# Mutating a nanobody against ribosomal protein L7ae

The target was L7ae, an RNA-binding protein of the 50S ribosomal subunit. The site on it spanned a beta strand, neighboring helices and loops, mixing charged and nonpolar side chains.

Target sequence: MNKILSILGLCMKAGLLSAGDASAENAIKSQNAKLVIVADDASANTKKKFYNSCEFYKVKIVYYGNKEELGKAVGKAERSVMAVCDDGFTKKLEGLLEA

Starting nanobody: QVQLVESGGGLVQPGGSLRLSCVASGFTLSSSSNYVMGWFRQAPGKEREGLSRIDLNFLGETSYSDSVKGRFTISRDNAKNTVYLQMNSLKPEDTAVYYCARRHILRRRDSEYDYWGQGTQVTVSS

A model of the two together, with the target as the first chain:
Amino acid sequence: MNKILSILGLCMKAGLLSAGDASAENAIKSQNAKLVIVADDASANTKKKFYNSCEFYKVKIVYYGNKEELGKAVGKAERSVMAVCDDGFTKKLEGLLEA
Amino acid sequence: QVQLVESGGGLVQPGGSLRLSCVASGFTLSSSSNYVMGWFRQAPGKEREGLSRIDLNFLGETSYSDSVKGRFTISRDNAKNTVYLQMNSLKPEDTAVYYCARRHILRRRDSEYDYWGQGTQVTVSS
Repeated sequence: MNKILSILGLCMKAGLLSAGDASAENAIKSQNAKLVIVADDASANTKKKFYNSCEFYKVKIVYYGNKEELGKAVGKAERSVMAVCDDGFTKKLEGLLEA
Repeated sequence: QVQLVESGGGLVQPGGSLRLSCVASGFTLSSSSNYVMGWFRQAPGKEREGLSRIDLNFLGETSYSDSVKGRFTISRDNAKNTVYLQMNSLKPEDTAVYYCARRHILRRRDSEYDYWGQGTQVTVSS
């Protein structure tokens, strides 16, 4: 499991990750989301929905990984979308995602 | 290495049109979902001004500054690995060196573009 996926798992254990479509959407709308990660193999509708939401609510969004590996990293079934709800975890992830 | 090369500038009369091209090498527009391309300009004695951007994700959302909205159009051709700026209804105030640039989607400020072209001169004069 690579470093990005490991950090997402730690973020989930800390209660600072909203994994899943509905949970991520709620985190975005409530301004709790600091970074949204969308799987590269998410549906076009999912990608569009979260791009538009993140633009409207001024939340950072990035495309990374696939649904299977994202779900596994956080101890769940496939997950197309997740929201990181902590500045510290976000900063670490941004550095790795930009590399 | 990532390179961006602008072309299509020149001398044009007020009210005229030009299309600028930005040819990318070292990366592929169609496989760069986490990147944004932008057009900028800088006139003598002025700060560099952001004009337009296009997201390289599958949606391809665009945005424009108020100074060019309605007159300029950003677009891309993935087959040619090229981003365009169509400039219509040109005014003397549009005279500047025009640059294309790339940034990662996680960097939202104009100062955070990491690759820049060398620029192409546009002169609007009668």

Every structure and mutation effect here came from computational prediction, not measurement. All mutations were in the nanobody, and numbering is sequential along each chain rather than by an antibody scheme.

## E to I at position 61, L to Q at position 106

Predicted affinity following these mutations fell sharply relative to the starting design. Binder E61 in CDR2 had rested against target Y51, and binder L106 in CDR3 against target K60, V62, E94 and E98. The mutant could not be placed reliably. Polar glutamine may have suited leucine's niche poorly, but neither mutation was tested alone.

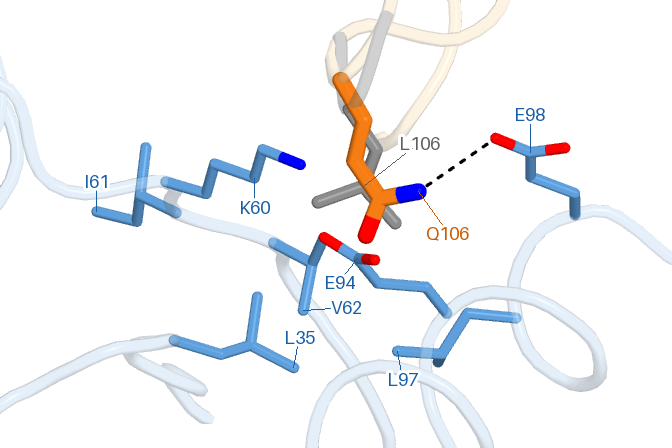
L to Q at position 106 near target K60, V62, E94 and E98, with the old side chain gray, the new one orange and target residues blue. In every panel, a dashed line is a polar contact in that particular model; the description keeps to bonds found in a majority of the models.

## N to Y at position 34, E to D at position 61

With this pair in place, modelled binding was far weaker than at the start. Binder N34 in CDR1 had hydrogen-bonded to the backbone of target Y63. No dependable pose emerged, though a bulky tyrosine would probably struggle to reproduce that bond.

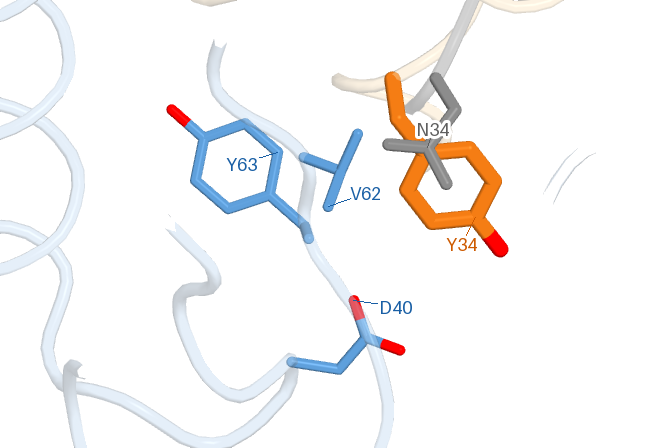
N to Y at position 34, with target D40, V62 and Y63.

## R to K at position 53, E to V at position 61

This mutant ended up binding better in the prediction and became the best design so far. Binder R53 had grazed target E55, whereas K53 made no consistent contact. Valine, like glutamate, lay against target Y51, and its nonpolar surface may have suited the ring better.

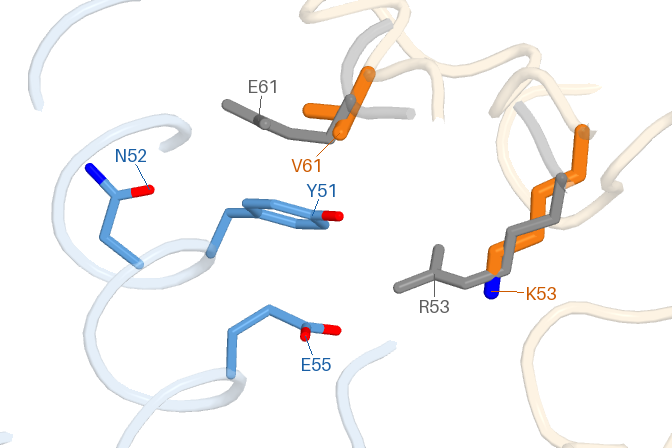
E to V at position 61 and R to K at position 53, with target Y51, N52 and E55.

## N to G at position 57, V to F at position 61

Here predicted binding improved, and both mutations were carried forward. Glycine gave up asparagine's contact with target Y63, while phenylalanine reached target K47 and K48 as well as Y51. Its ring plausibly covered the tyrosine and the lysines' hydrocarbon stems well, though glycine's flexibility could also have helped. Among other shifts, binder I105 gained contacts with target V62 and Y63, and binder D55 lost its hydrogen bond to target Y51.

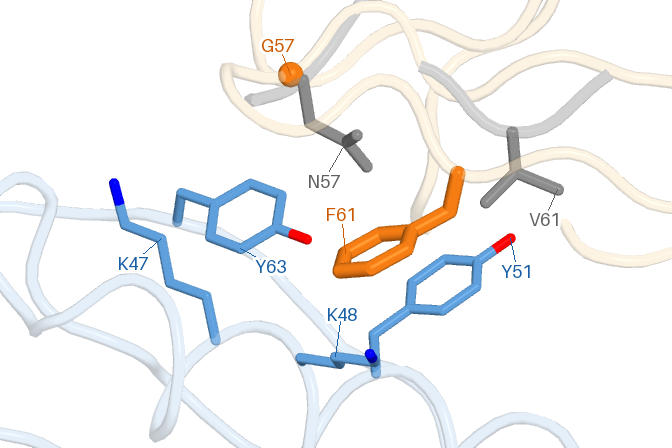
V to F at position 61 and N to G at position 57, with target K47, K48, Y51 and Y63.

## D to E at position 55, R to N at position 108

Computed affinity dropped steeply against the best design so far. The new glutamate added a hydrogen bond to the existing contact with target Y51. Asparagine, however, lost arginine's salt bridge to target E55 and its packing against K58 and K60, which probably outweighed that gain.

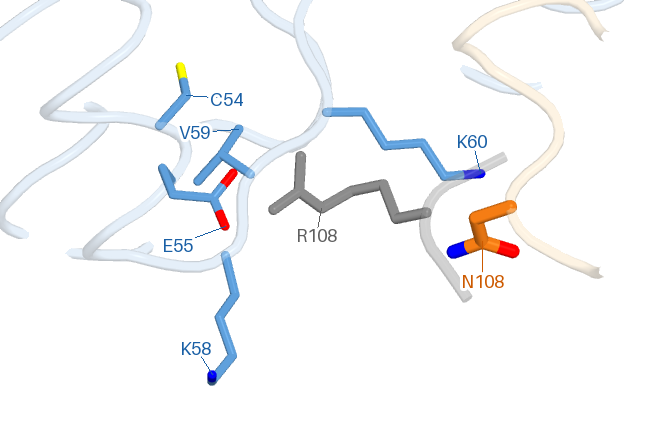
R to N at position 108, with target E55, K58 and K60.

## N to V at position 34, I to W at position 105

With these mutations, expected binding was much weaker than for the best design so far, and the pose was uncertain. Valine's side chain cannot replace asparagine's hydrogen bond to target Y63, and tryptophan may have overfilled isoleucine's place along target I61, V62 and Y63.

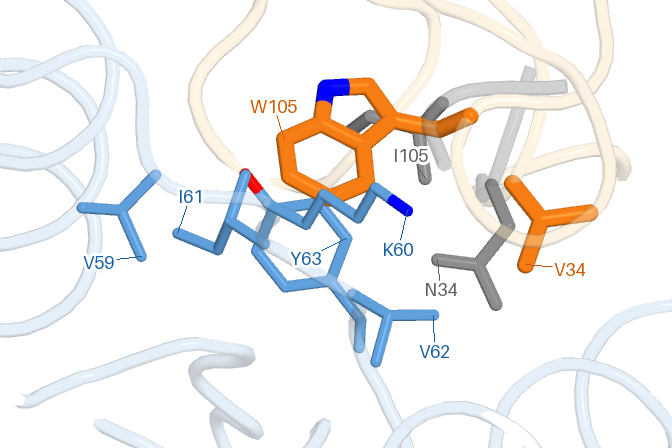
I to W at position 105 and N to V at position 34, overlaid on the earlier pose with target I61, V62 and Y63.

## R to K at positions 107 and 108

The nanobody ended up binding far worse in the model, despite keeping its charge. Binder K107 preserved the salt bridge to target E98, but K108 no longer held target E55, K58 or K60. Arginine's longer reach and broad charged tip seemed to matter at position 108, although contacts elsewhere also shifted.

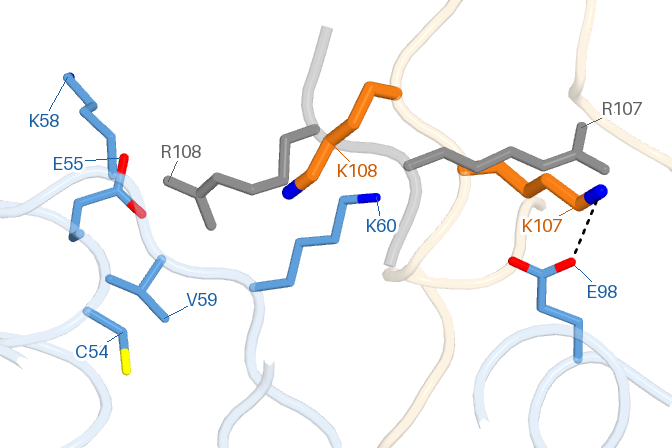
R to K at positions 107 and 108, with target E55, K58, K60 and E98.

## L to Y at position 106

This single mutation made predicted binding deteriorate badly. Leucine had nestled among target V62, E94 and E98, whereas the mutant had no trustworthy pose. The space probably could not accommodate a longer, rigid ring with a polar tip.

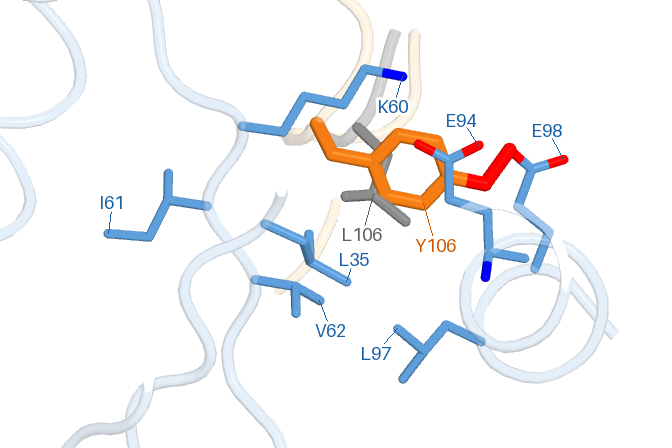
L to Y at position 106, with target V62, E94 and E98.

## N to G at position 34, L to F at position 59

Modelled affinity decreased greatly from the best design so far, and the mutant's placement was unresolved. Glycine removed the side chain that had bonded to target Y63, while phenylalanine may have crowded leucine's spot beside target A44 and K48. Either could have been responsible.

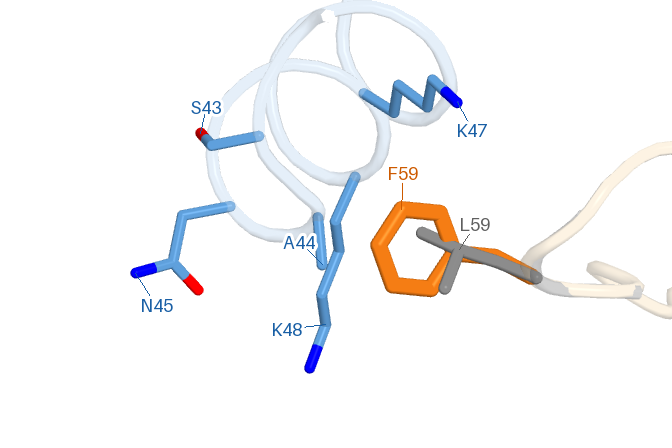
L to F at position 59, overlaid on the earlier pose with target A44, K47 and K48.

## L to I at position 59

With isoleucine in place, predicted binding was about the same as for the best design so far, which kept leucine. The side chain still met target A44 and traded K48 for K47, suggesting that either similarly sized nonpolar residue served.

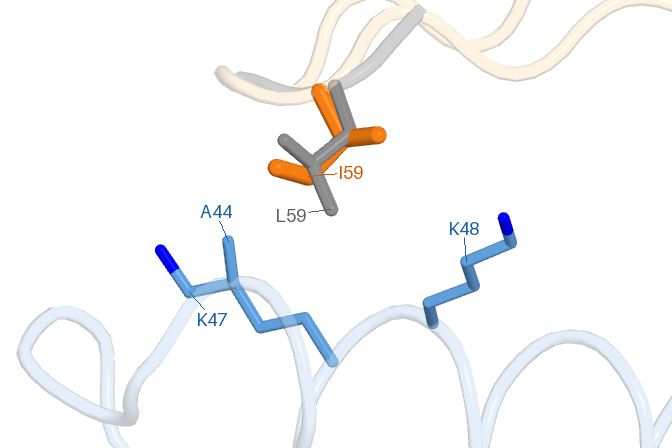
L to I at position 59, with target A44, K47 and K48.

## F to Y at position 58, L to E at position 106

This mutant was computed to bind far worse and could not be positioned with confidence. Binder F58 had only brushed target K47. Glutamate at position 106 was the likelier cause, since it put a negative charge where leucine had adjoined target E94 and E98.

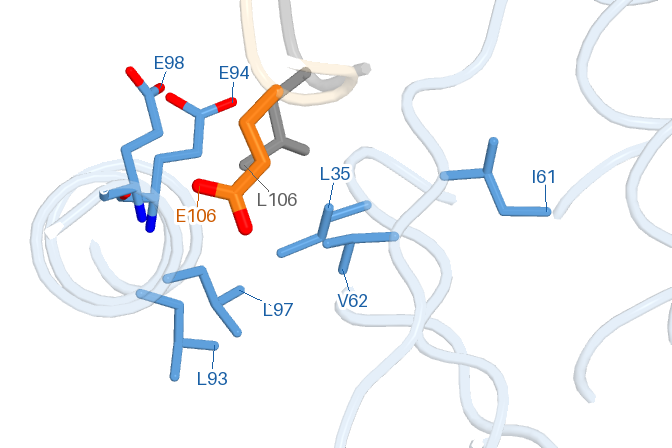
L to E at position 106, overlaid on the earlier pose with target V62, E94 and E98.

## S to M at position 33, I to V at position 105

Here expected binding deteriorated. Methionine leaned on target Y63 more fully than serine had, but valine only skimmed target I61 and V62 and lost isoleucine's contact with Y63. The shorter side chain may have left that strand poorly covered.

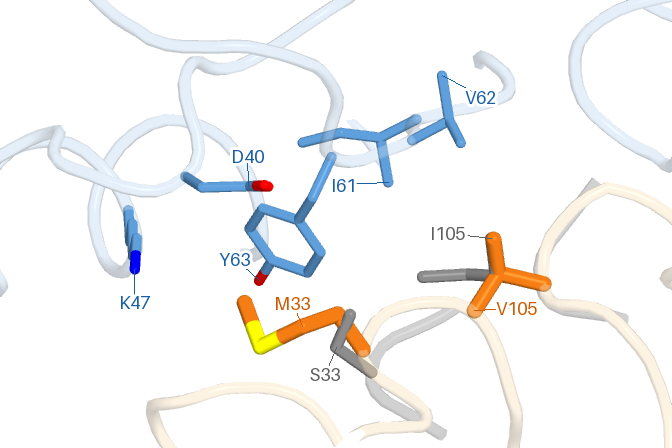
I to V at position 105 and S to M at position 33, with target I61, V62 and Y63.

## D to S at position 55, H to F at position 104

Predicted affinity decreased relative to the best design so far. Serine kept aspartate's contact with target Y51, and phenylalanine touched target L97 in addition to histidine's partner, E98. However, binder I105 lost target Y63 and binder L106 lost target E98, so the larger ring may have displaced its neighbors.

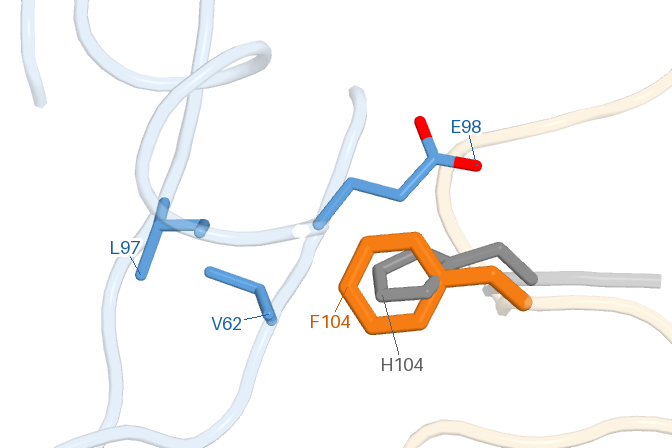
H to F at position 104, with target V62, L97 and E98.

## N to F at position 34, K to R at position 53

With these two in place, modelled binding was far weaker, and no reliable pose was found. In the best design so far, binder K53 had by then formed a salt bridge with target E55. Arginine had been compatible with the starting pose, so losing asparagine's hydrogen bond to target Y63 seemed the stronger explanation.

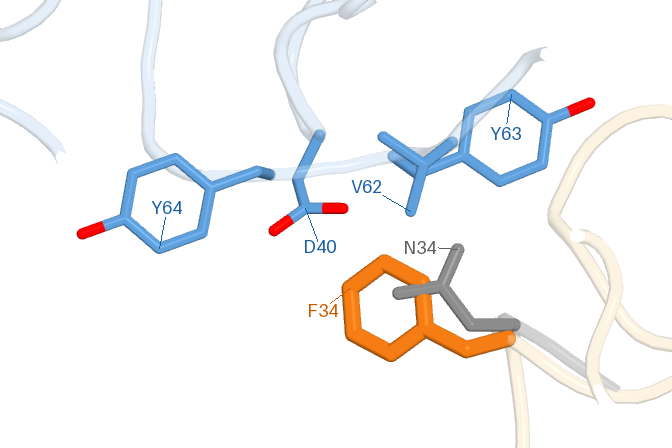
N to F at position 34, overlaid on the earlier pose with target D40, V62 and Y63.

## S to Q at position 33, D to N at position 114

The nanobody ended up binding better in the prediction, and both mutations were kept. Serine had made only glancing contact with target Y63, while the longer glutamine hydrogen-bonded to target D40. That bond probably helped. Binder position 114 had no stable contact before or after, though removing its charge could have acted indirectly.

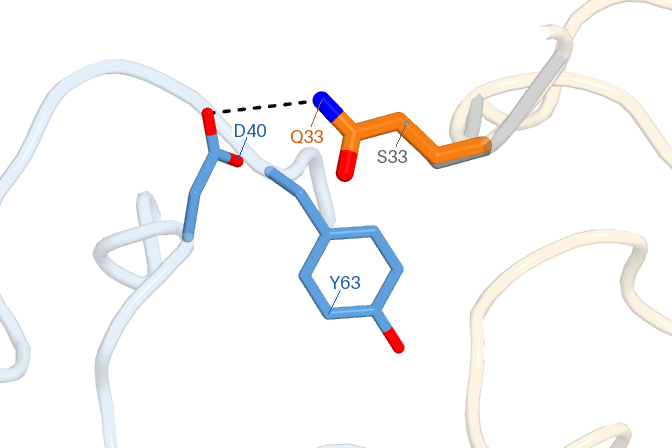
S to Q at position 33, with target D40 and Y63.

## Q to R at position 33

Predicted binding improved with this lone mutation, giving a new best design so far. Arginine lay against target D40 and replaced glutamine's hydrogen bond with a salt bridge. Pairing opposite charges was the likely benefit.

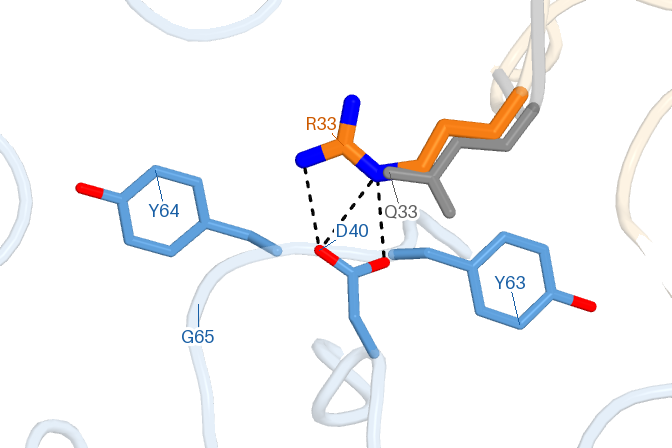
Q to R at position 33, with target D40, Y63, Y64 and G65.

## R to S at position 33, R to L at position 108

Computed affinity fell below that of the best design so far. Serine merely grazed target Y63, and leucine retained only target K60. The salt bridges to target D40 and E55 both vanished, plausibly explaining the decline.

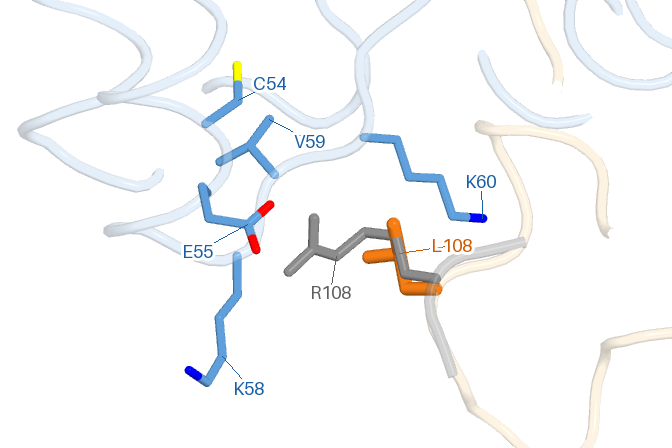
R to L at position 108, with target E55, K58 and K60.

## The final design and what this target wants

The best design overall was predicted to bind far better than the start. It carried S to R at position 33, R to K at position 53, N to G at position 57, E to F at position 61 and D to N at position 114.

Final nanobody: QVQLVESGGGLVQPGGSLRLSCVASGFTLSSSRNYVMGWFRQAPGKEREGLSKIDLGFLGFTSYSDSVKGRFTISRDNAKNTVYLQMNSLKPEDTAVYYCARRHILRRRDSEYNYWGQGTQVTVSS

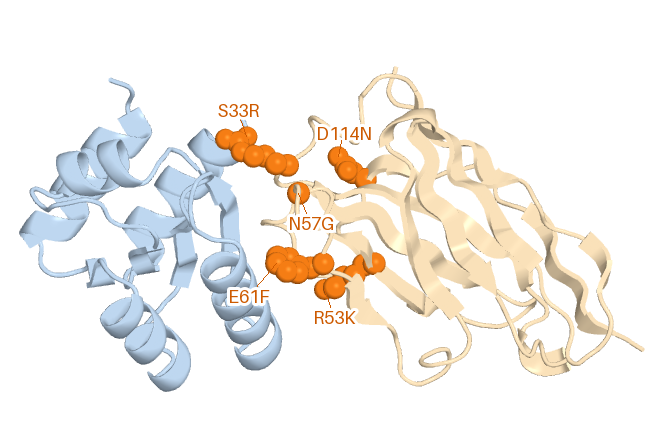
The final complex, with the target pale blue, the nanobody pale orange and side chains differing from the start as orange spheres.

The predictions favored positive side chains facing the target's acids: binder R33, K53, R107 and R108 paired with target D40, E55, E98 and E55, respectively. Along the target's strand around V62 and Y63, they favored aliphatic binder residues I105 and L106, plus binder N34 for its hydrogen bond to the backbone. On the target helix spanning A44 to Y51, they favored an aromatic ring at binder position 61 and either leucine or isoleucine at 59.

The predictions argued against replacing binder N34 or R108, resizing I105, or putting polar or aromatic residues at 106. Most of this evidence came from paired mutations, so the firmest lessons were to choose arginine over glutamine at position 33 and leucine over tyrosine at position 106.